Side-chain replacements in a minibinder against a YqcC-like protein

The target is a bacterial YqcC-like domain-containing protein.

Target sequence: MADQHLAIAHTLRAITAEMQRQKMWQDKPPTAEQLGSKLPFCVDTLTFVQWLQWIMFPRLFVIIETASTLPNNSNMANMAEQALKSETADTEKLLALVVQLDKDINGH

Starting binder sequence: SNNKDGWKAFIILPILDEIIRVLETKSNSDEGKEIAKELKKSKKKLSKAKNKKEDMSDLIKEAFKLFAKVYKNPELRKLVEGPMKDLEKKYFQ

All structures and binding outcomes described here come from computational prediction, not from measurement.

The starting design is the first reference. Replacing M84 and E88 in its fourth helix (M84P, E88G) makes predicted binding far weaker. In the reference, both residues rest against target P40, and E88 also touches target F41 and hydrogen-bonds to its backbone. The variant cannot be placed reliably on the target, so its contacts are unknown. Proline and glycine both tend to destabilize helices, which may explain the loss, but their effects cannot be separated.

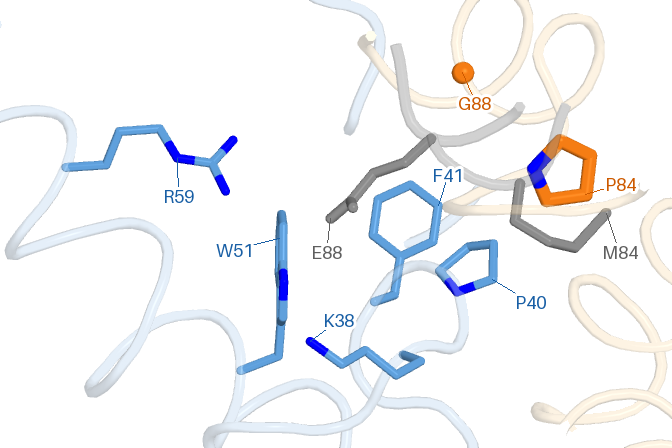
M84P and E88G, overlaid on the earlier pose near target K38, P40, F41, W51 and R59, with old side chains gray, new ones orange and target residues blue. Only one of the repeated predictions is pictured each time, with dashes for its possible hydrogen bonds; the description keeps to bonds found in a majority of the models.

With Y71I, in the third helix, predicted binding is about the same. The tyrosine lies against target K38 and L39, whereas the shorter isoleucine reaches only K38. Binder F64 also loses touch with target L39, and binder F92 with target I105. The aromatic ring appears dispensable here, but the variant offers no advantage and the reference stays.

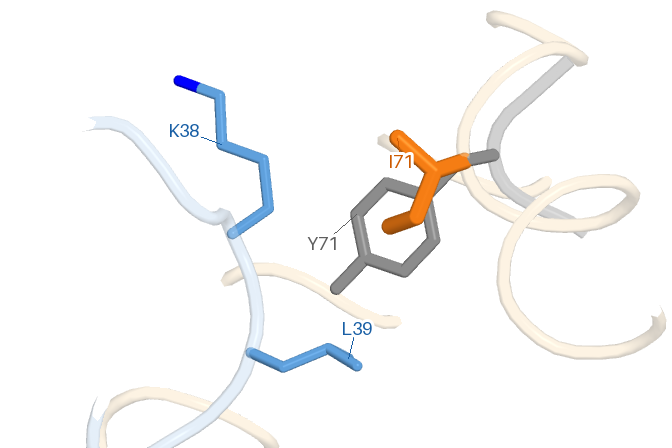
Y71I beside target K38 and L39.

Predicted binding becomes stronger with Q93N, at the binder's C-terminus. Both glutamine and asparagine form backbone-to-backbone hydrogen bonds with N72 and N73 in a target loop, so the residue's own contacts do not explain the gain. Its neighbor F92 trades target I105 for W51, which suggests that the shorter side chain may let the tail settle differently. This variant becomes the reference.

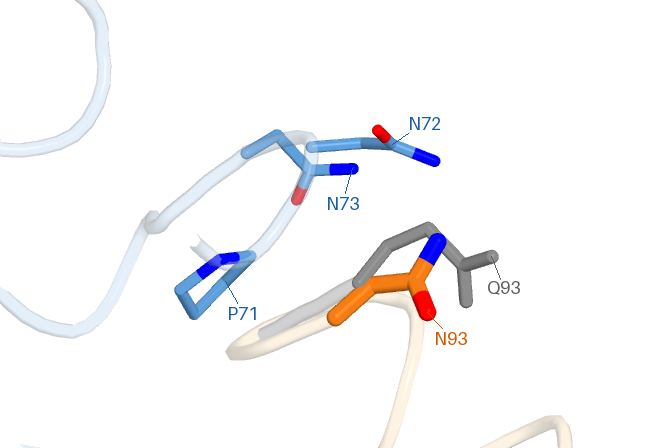
Q93N with target P71, N72 and N73.

The pair F64W and L87Y, in the third and fourth helices, gives much weaker predicted binding. Tryptophan keeps the phenylalanine's contacts with target V43 and D44 and adds L39, but tyrosine fails to hold the leucine's contact with target P40. Binder W7 and I11 now meet target W51, while binder Y71 leaves target K38 and Y91 loses its backbone bond to target N75. The larger rings may shift the binder out of register, though neither can be blamed individually.

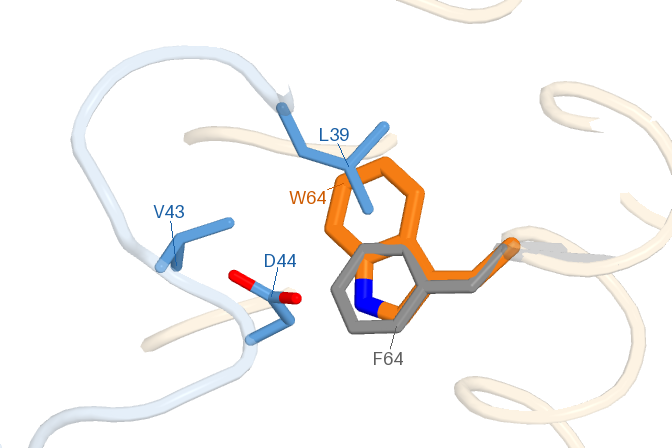
F64W near target L39, V43 and D44, with the old binder overlaid on the new pose.

Y91L and F92N, where the fourth helix runs into the tail, leave predicted binding essentially unchanged. Leucine still touches target F41, and N92 takes over the backbone bond to target N75 while also meeting F41. Gone are the phenylalanine's contacts with target W51, M56, R59, L60, P71, S74 and M76, along with the backbone bonds of binder N93. Why so much can be lost at so little cost is unclear. The reference is retained.

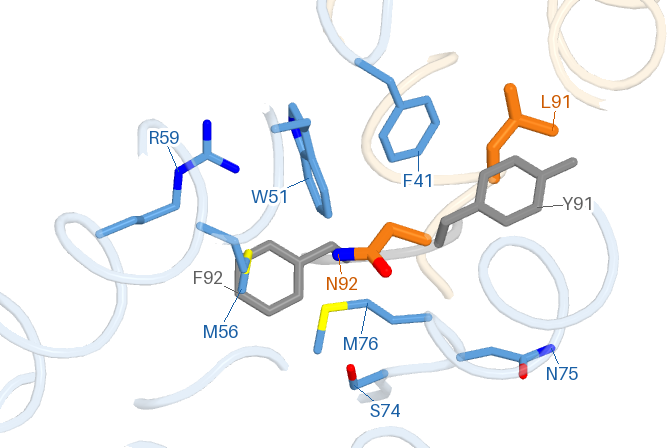
Y91L and F92N among target F41, W51, M56, R59, S74, N75 and M76.

N3G and G6N, near the start of the first helix, together strengthen predicted binding. Position 3 gives up its contact with target S86 and only grazes Q82. Position 6, previously just brushing target Q82 and S86, now has a side chain resting on Q82. Nearby, binder K8 gains a hydrogen bond to the backbone of target V43, and binder W7 and I11 meet target W51, although W7 leaves F41, V43 and Q82. The helix may simply sit better. Both replacements enter the reference.

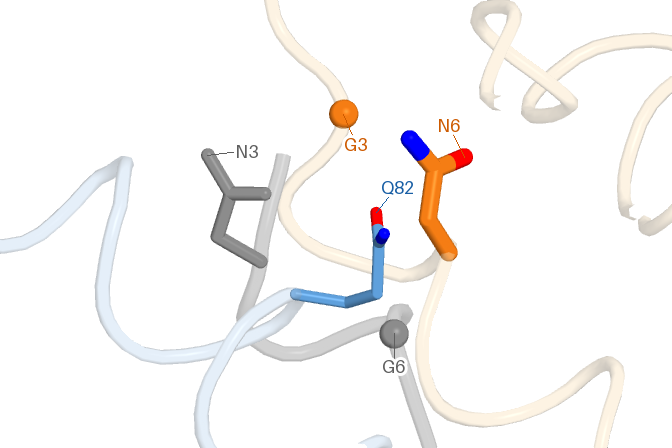
N3G and G6N near target Q82, with the old binder overlaid on the new pose.

Reversing a charge in the same helix, K4E, makes predicted binding stronger again. The lysine formed a salt bridge with target E87 in the starting design, but in the reference it merely skims target A83 and S86. Glutamate instead lies against target T47 and hydrogen-bonds to the backbone of F48. A carboxylate can accept a bond from a backbone NH, as lysine cannot, which plausibly explains the gain. Binder W7 returns to target V43 and Q82, both W7 and I11 leave target W51, and binder K50 bonds to target Q82. K4E is carried forward.

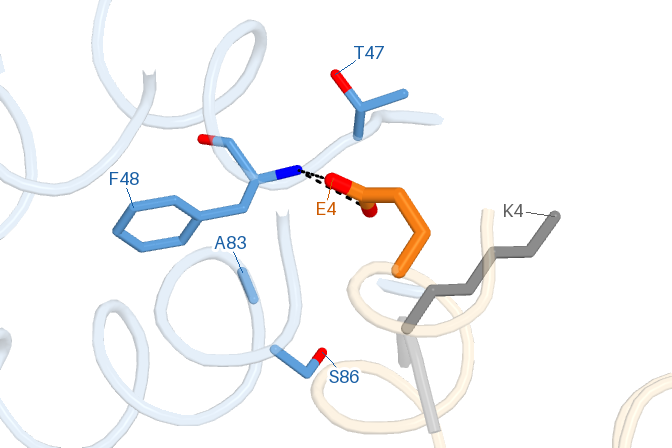
K4E with target T47, F48, A83 and S86.

When E4S is combined with I15L, also in the first helix, predicted binding is far weaker. Serine loses the glutamate's hold on target T47 and F48 and makes only glancing contact with A83 and S86. The bond from binder K50 to target Q82 also disappears. Leucine touches target P40 just as isoleucine did, so the visible damage centers on position 4, but this variant cannot apportion the loss.

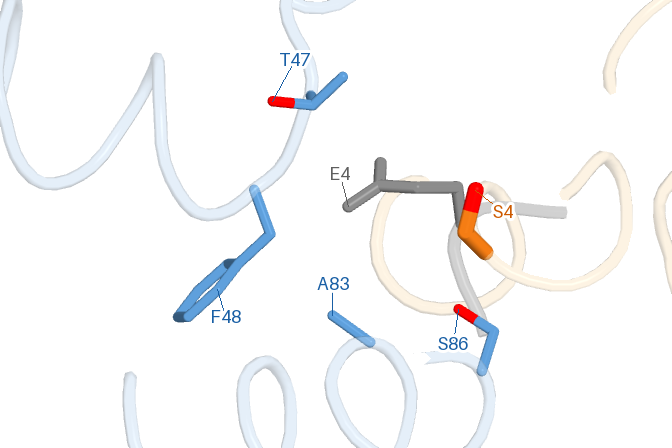
E4S with target T47, F48, A83 and S86.

M84W and Y91Q, both in the fourth helix, weaken predicted binding sharply. Tryptophan contacts target L39 instead of P40, and glutamine stays against target F41 without the tyrosine's backbone bond to N75. Binder Y71 loses its contact with target L39 and its bond to the K38 backbone, and binder N93 lets go of target N72. A bulky ring may crowd the target loop, or glutamine may cover F41 poorly, or both.

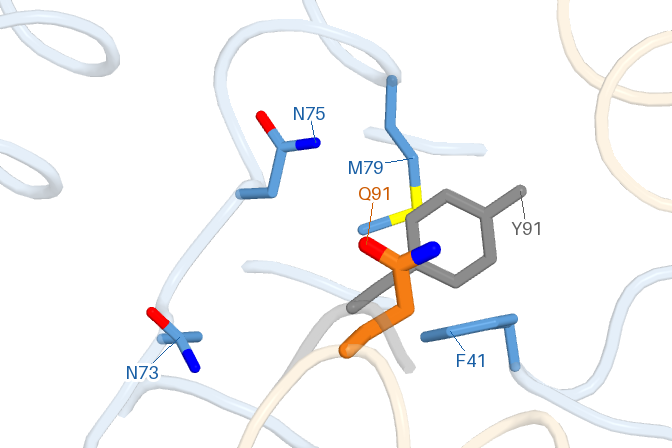
Y91Q with target F41, N73, N75 and M79.

The single replacement F64L makes little difference to predicted binding. Phenylalanine spans target L39, V43 and D44, while leucine touches only D44. Binder I12 moves into contact with target V43 and may compensate. A smaller hydrophobic side chain seems sufficient at this third-helix position, and the reference keeps F64.

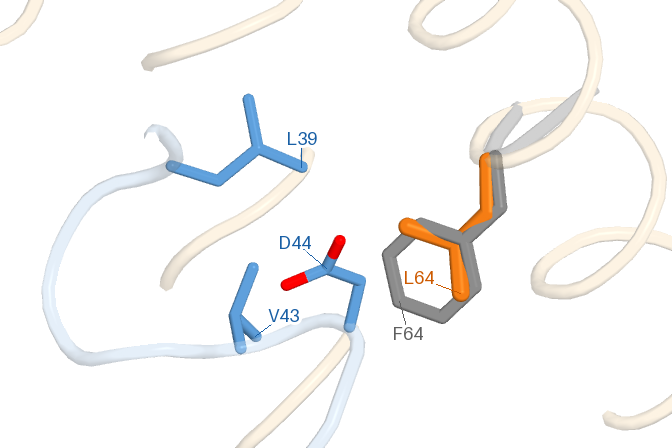
F64L beside target L39, V43 and D44.

Predicted binding is much weaker after K8E, in the first helix. The lysine lies along target V43 and hydrogen-bonds to the backbones of V43 and L46. Glutamate keeps the V43 contact but cannot donate bonds to backbone carbonyls, and it may be repelled by nearby target D44. Although binder W7 gains target F41, binder E4 releases target T47 and F48, and N6 leaves target Q82. K8 thus appears to hold the start of this helix in place.

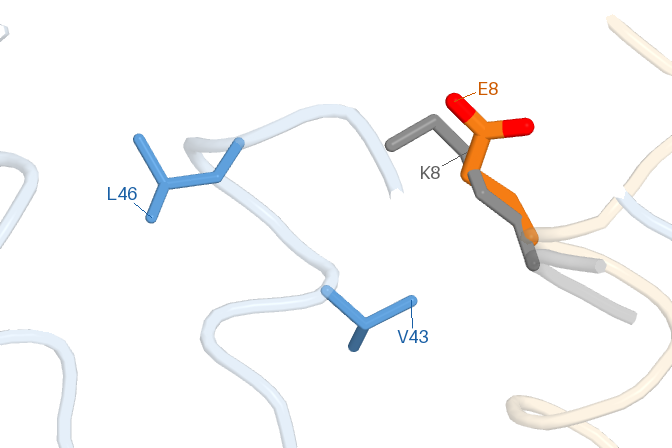
K8E with target V43 and L46.

Y71L has no appreciable effect on predicted binding. Leucine preserves the contacts with target K38 and L39 but has no hydroxyl to bond to the K38 backbone. Elsewhere, binder Y91 gains target M79 and binder N6 loses target Q82. As with isoleucine, a nonpolar side chain seems enough at position 71. The reference is unchanged.

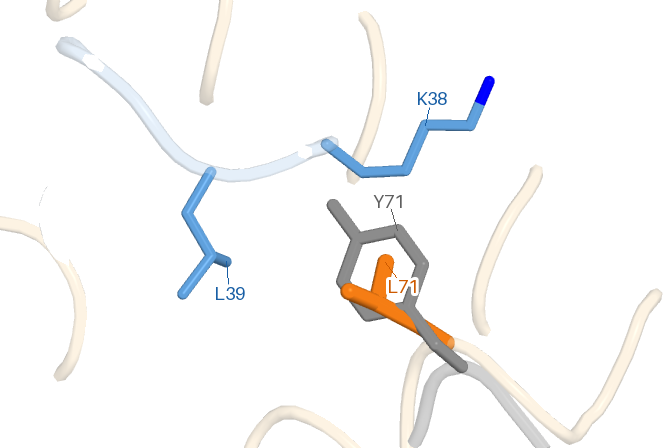
Y71L beside target K38 and L39.

With F10Y in the first helix and E88Y in the fourth, predicted binding holds roughly level. Y10 meets target N78, M79 and Q82, as phenylalanine did. Y88 still touches target F41, but it gives up P40 and the F41 backbone bond and forms a hydrogen bond to target R59. The new bond may offset those losses. Neither replacement is kept.

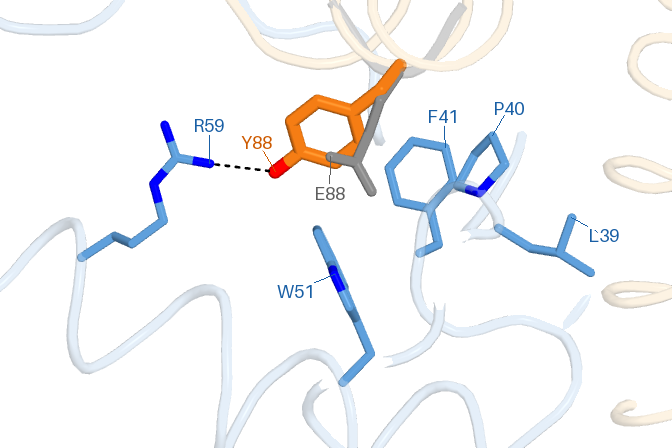
E88Y among target L39, P40, F41, W51 and R59.

Pairing K8D with F10Y produces far weaker predicted binding. Y10 again keeps target N78, M79 and Q82, whereas the short aspartate makes no lasting contact, forfeiting the lysine's bonds to target V43 and L46. Binder E4 and N6 disengage as they did with K8E, and new contacts of binder W7 with target F41 and binder F92 with target W51 do not make up for it. This resemblance points to K8D as the likelier cause, though it is not tested alone.

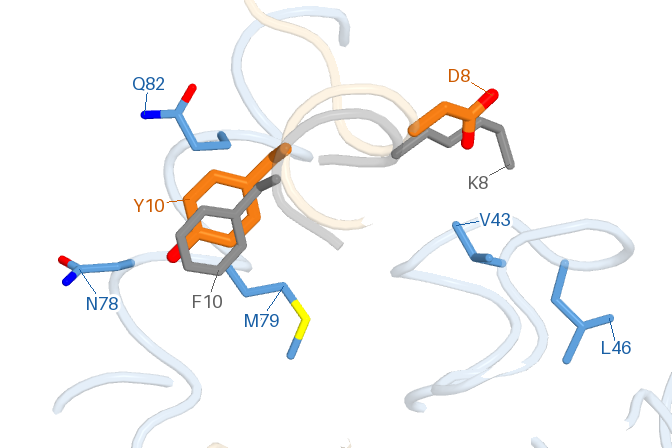
K8D and F10Y with target V43, L46, N78, M79 and Q82.

On its own, E4S gives weaker predicted binding. Serine again drifts to the edge of target A83 and S86, probably because it is too short to reproduce the glutamate's contact with T47 and bond to the F48 backbone. The decline is smaller than with E4S and I15L together, suggesting that I15L added a cost there despite keeping its contact with target P40.

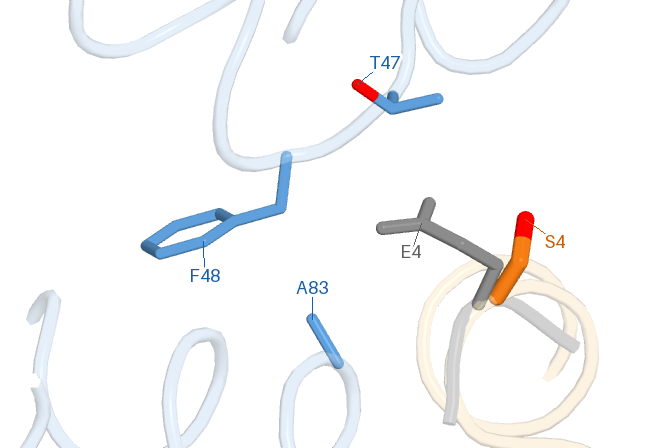
E4S with target T47, F48 and A83.

Predicted binding is weaker with F64Y and E88L. Y64 keeps target D44 and bonds to the V43 backbone, but loses the phenylalanine's nonpolar contacts with L39 and V43. L88 touches target F41 alone, without P40 or the backbone bond, and binder Y71 loses its bond to target K38. Unlike tyrosine at position 88, leucine cannot offer a substitute hydrogen bond. That may contribute, but either replacement could be responsible, and both are dropped.

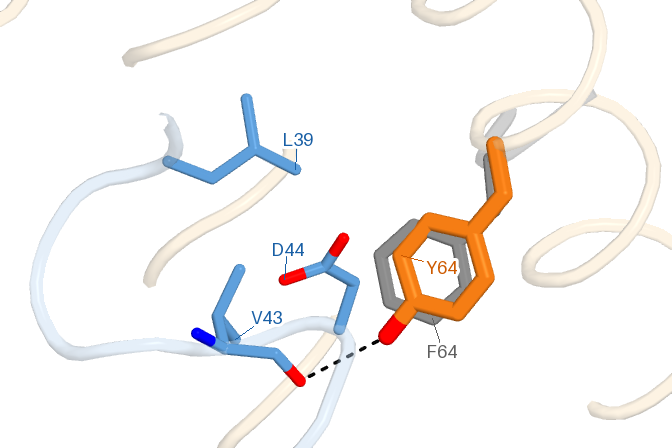
F64Y beside target L39, V43 and D44.

The best design is therefore the reference carrying N3G, K4E, G6N and Q93N. Its interface is modelled with confidence, and its predicted binding is far stronger than that of the starting design.

Final binder sequence: SNGEDNWKAFIILPILDEIIRVLETKSNSDEGKEIAKELKKSKKKLSKAKNKKEDMSDLIKEAFKLFAKVYKNPELRKLVEGPMKDLEKKYFN

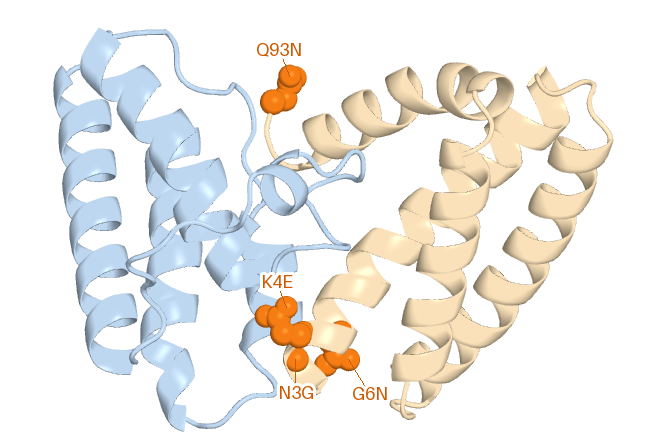
The final complex, with the target pale blue, the binder pale orange and the side chains that differ from the start as orange spheres.

The predictions favor a binder whose first helix combines polar anchors with a hydrophobic face. The clearest preferences are glutamate at position 4, bonding to the backbone of target F48, and lysine at position 8, bonding to the backbones of target V43 and L46. Glycine at 3 and asparagine at 6 are favored as a pair. Binder W7, F10 and I11 cover the surface around target V43, M79 and Q82, although W7 and I11 are never varied.

Around the target loop from K38 to D44, the predictions favor the existing nonpolar residues I15, F64, F67, Y71, M84 and L87, together with E88. Leucine also serves at 64 or 71, and tyrosine at 88 is tolerated alongside F10Y. The tail pairs through its backbone with target N72 and N73 and does better with asparagine than glutamine at 93, while the aromatic residues at 91 and 92 can be exchanged together for leucine and asparagine.

The predictions disfavor an acidic residue at 8 and serine or lysine at 4. They also argue, on evidence from paired replacements only, against I15L, against helix breakers at 84 and 88, and against bulkier rings at 64, 84 and 87.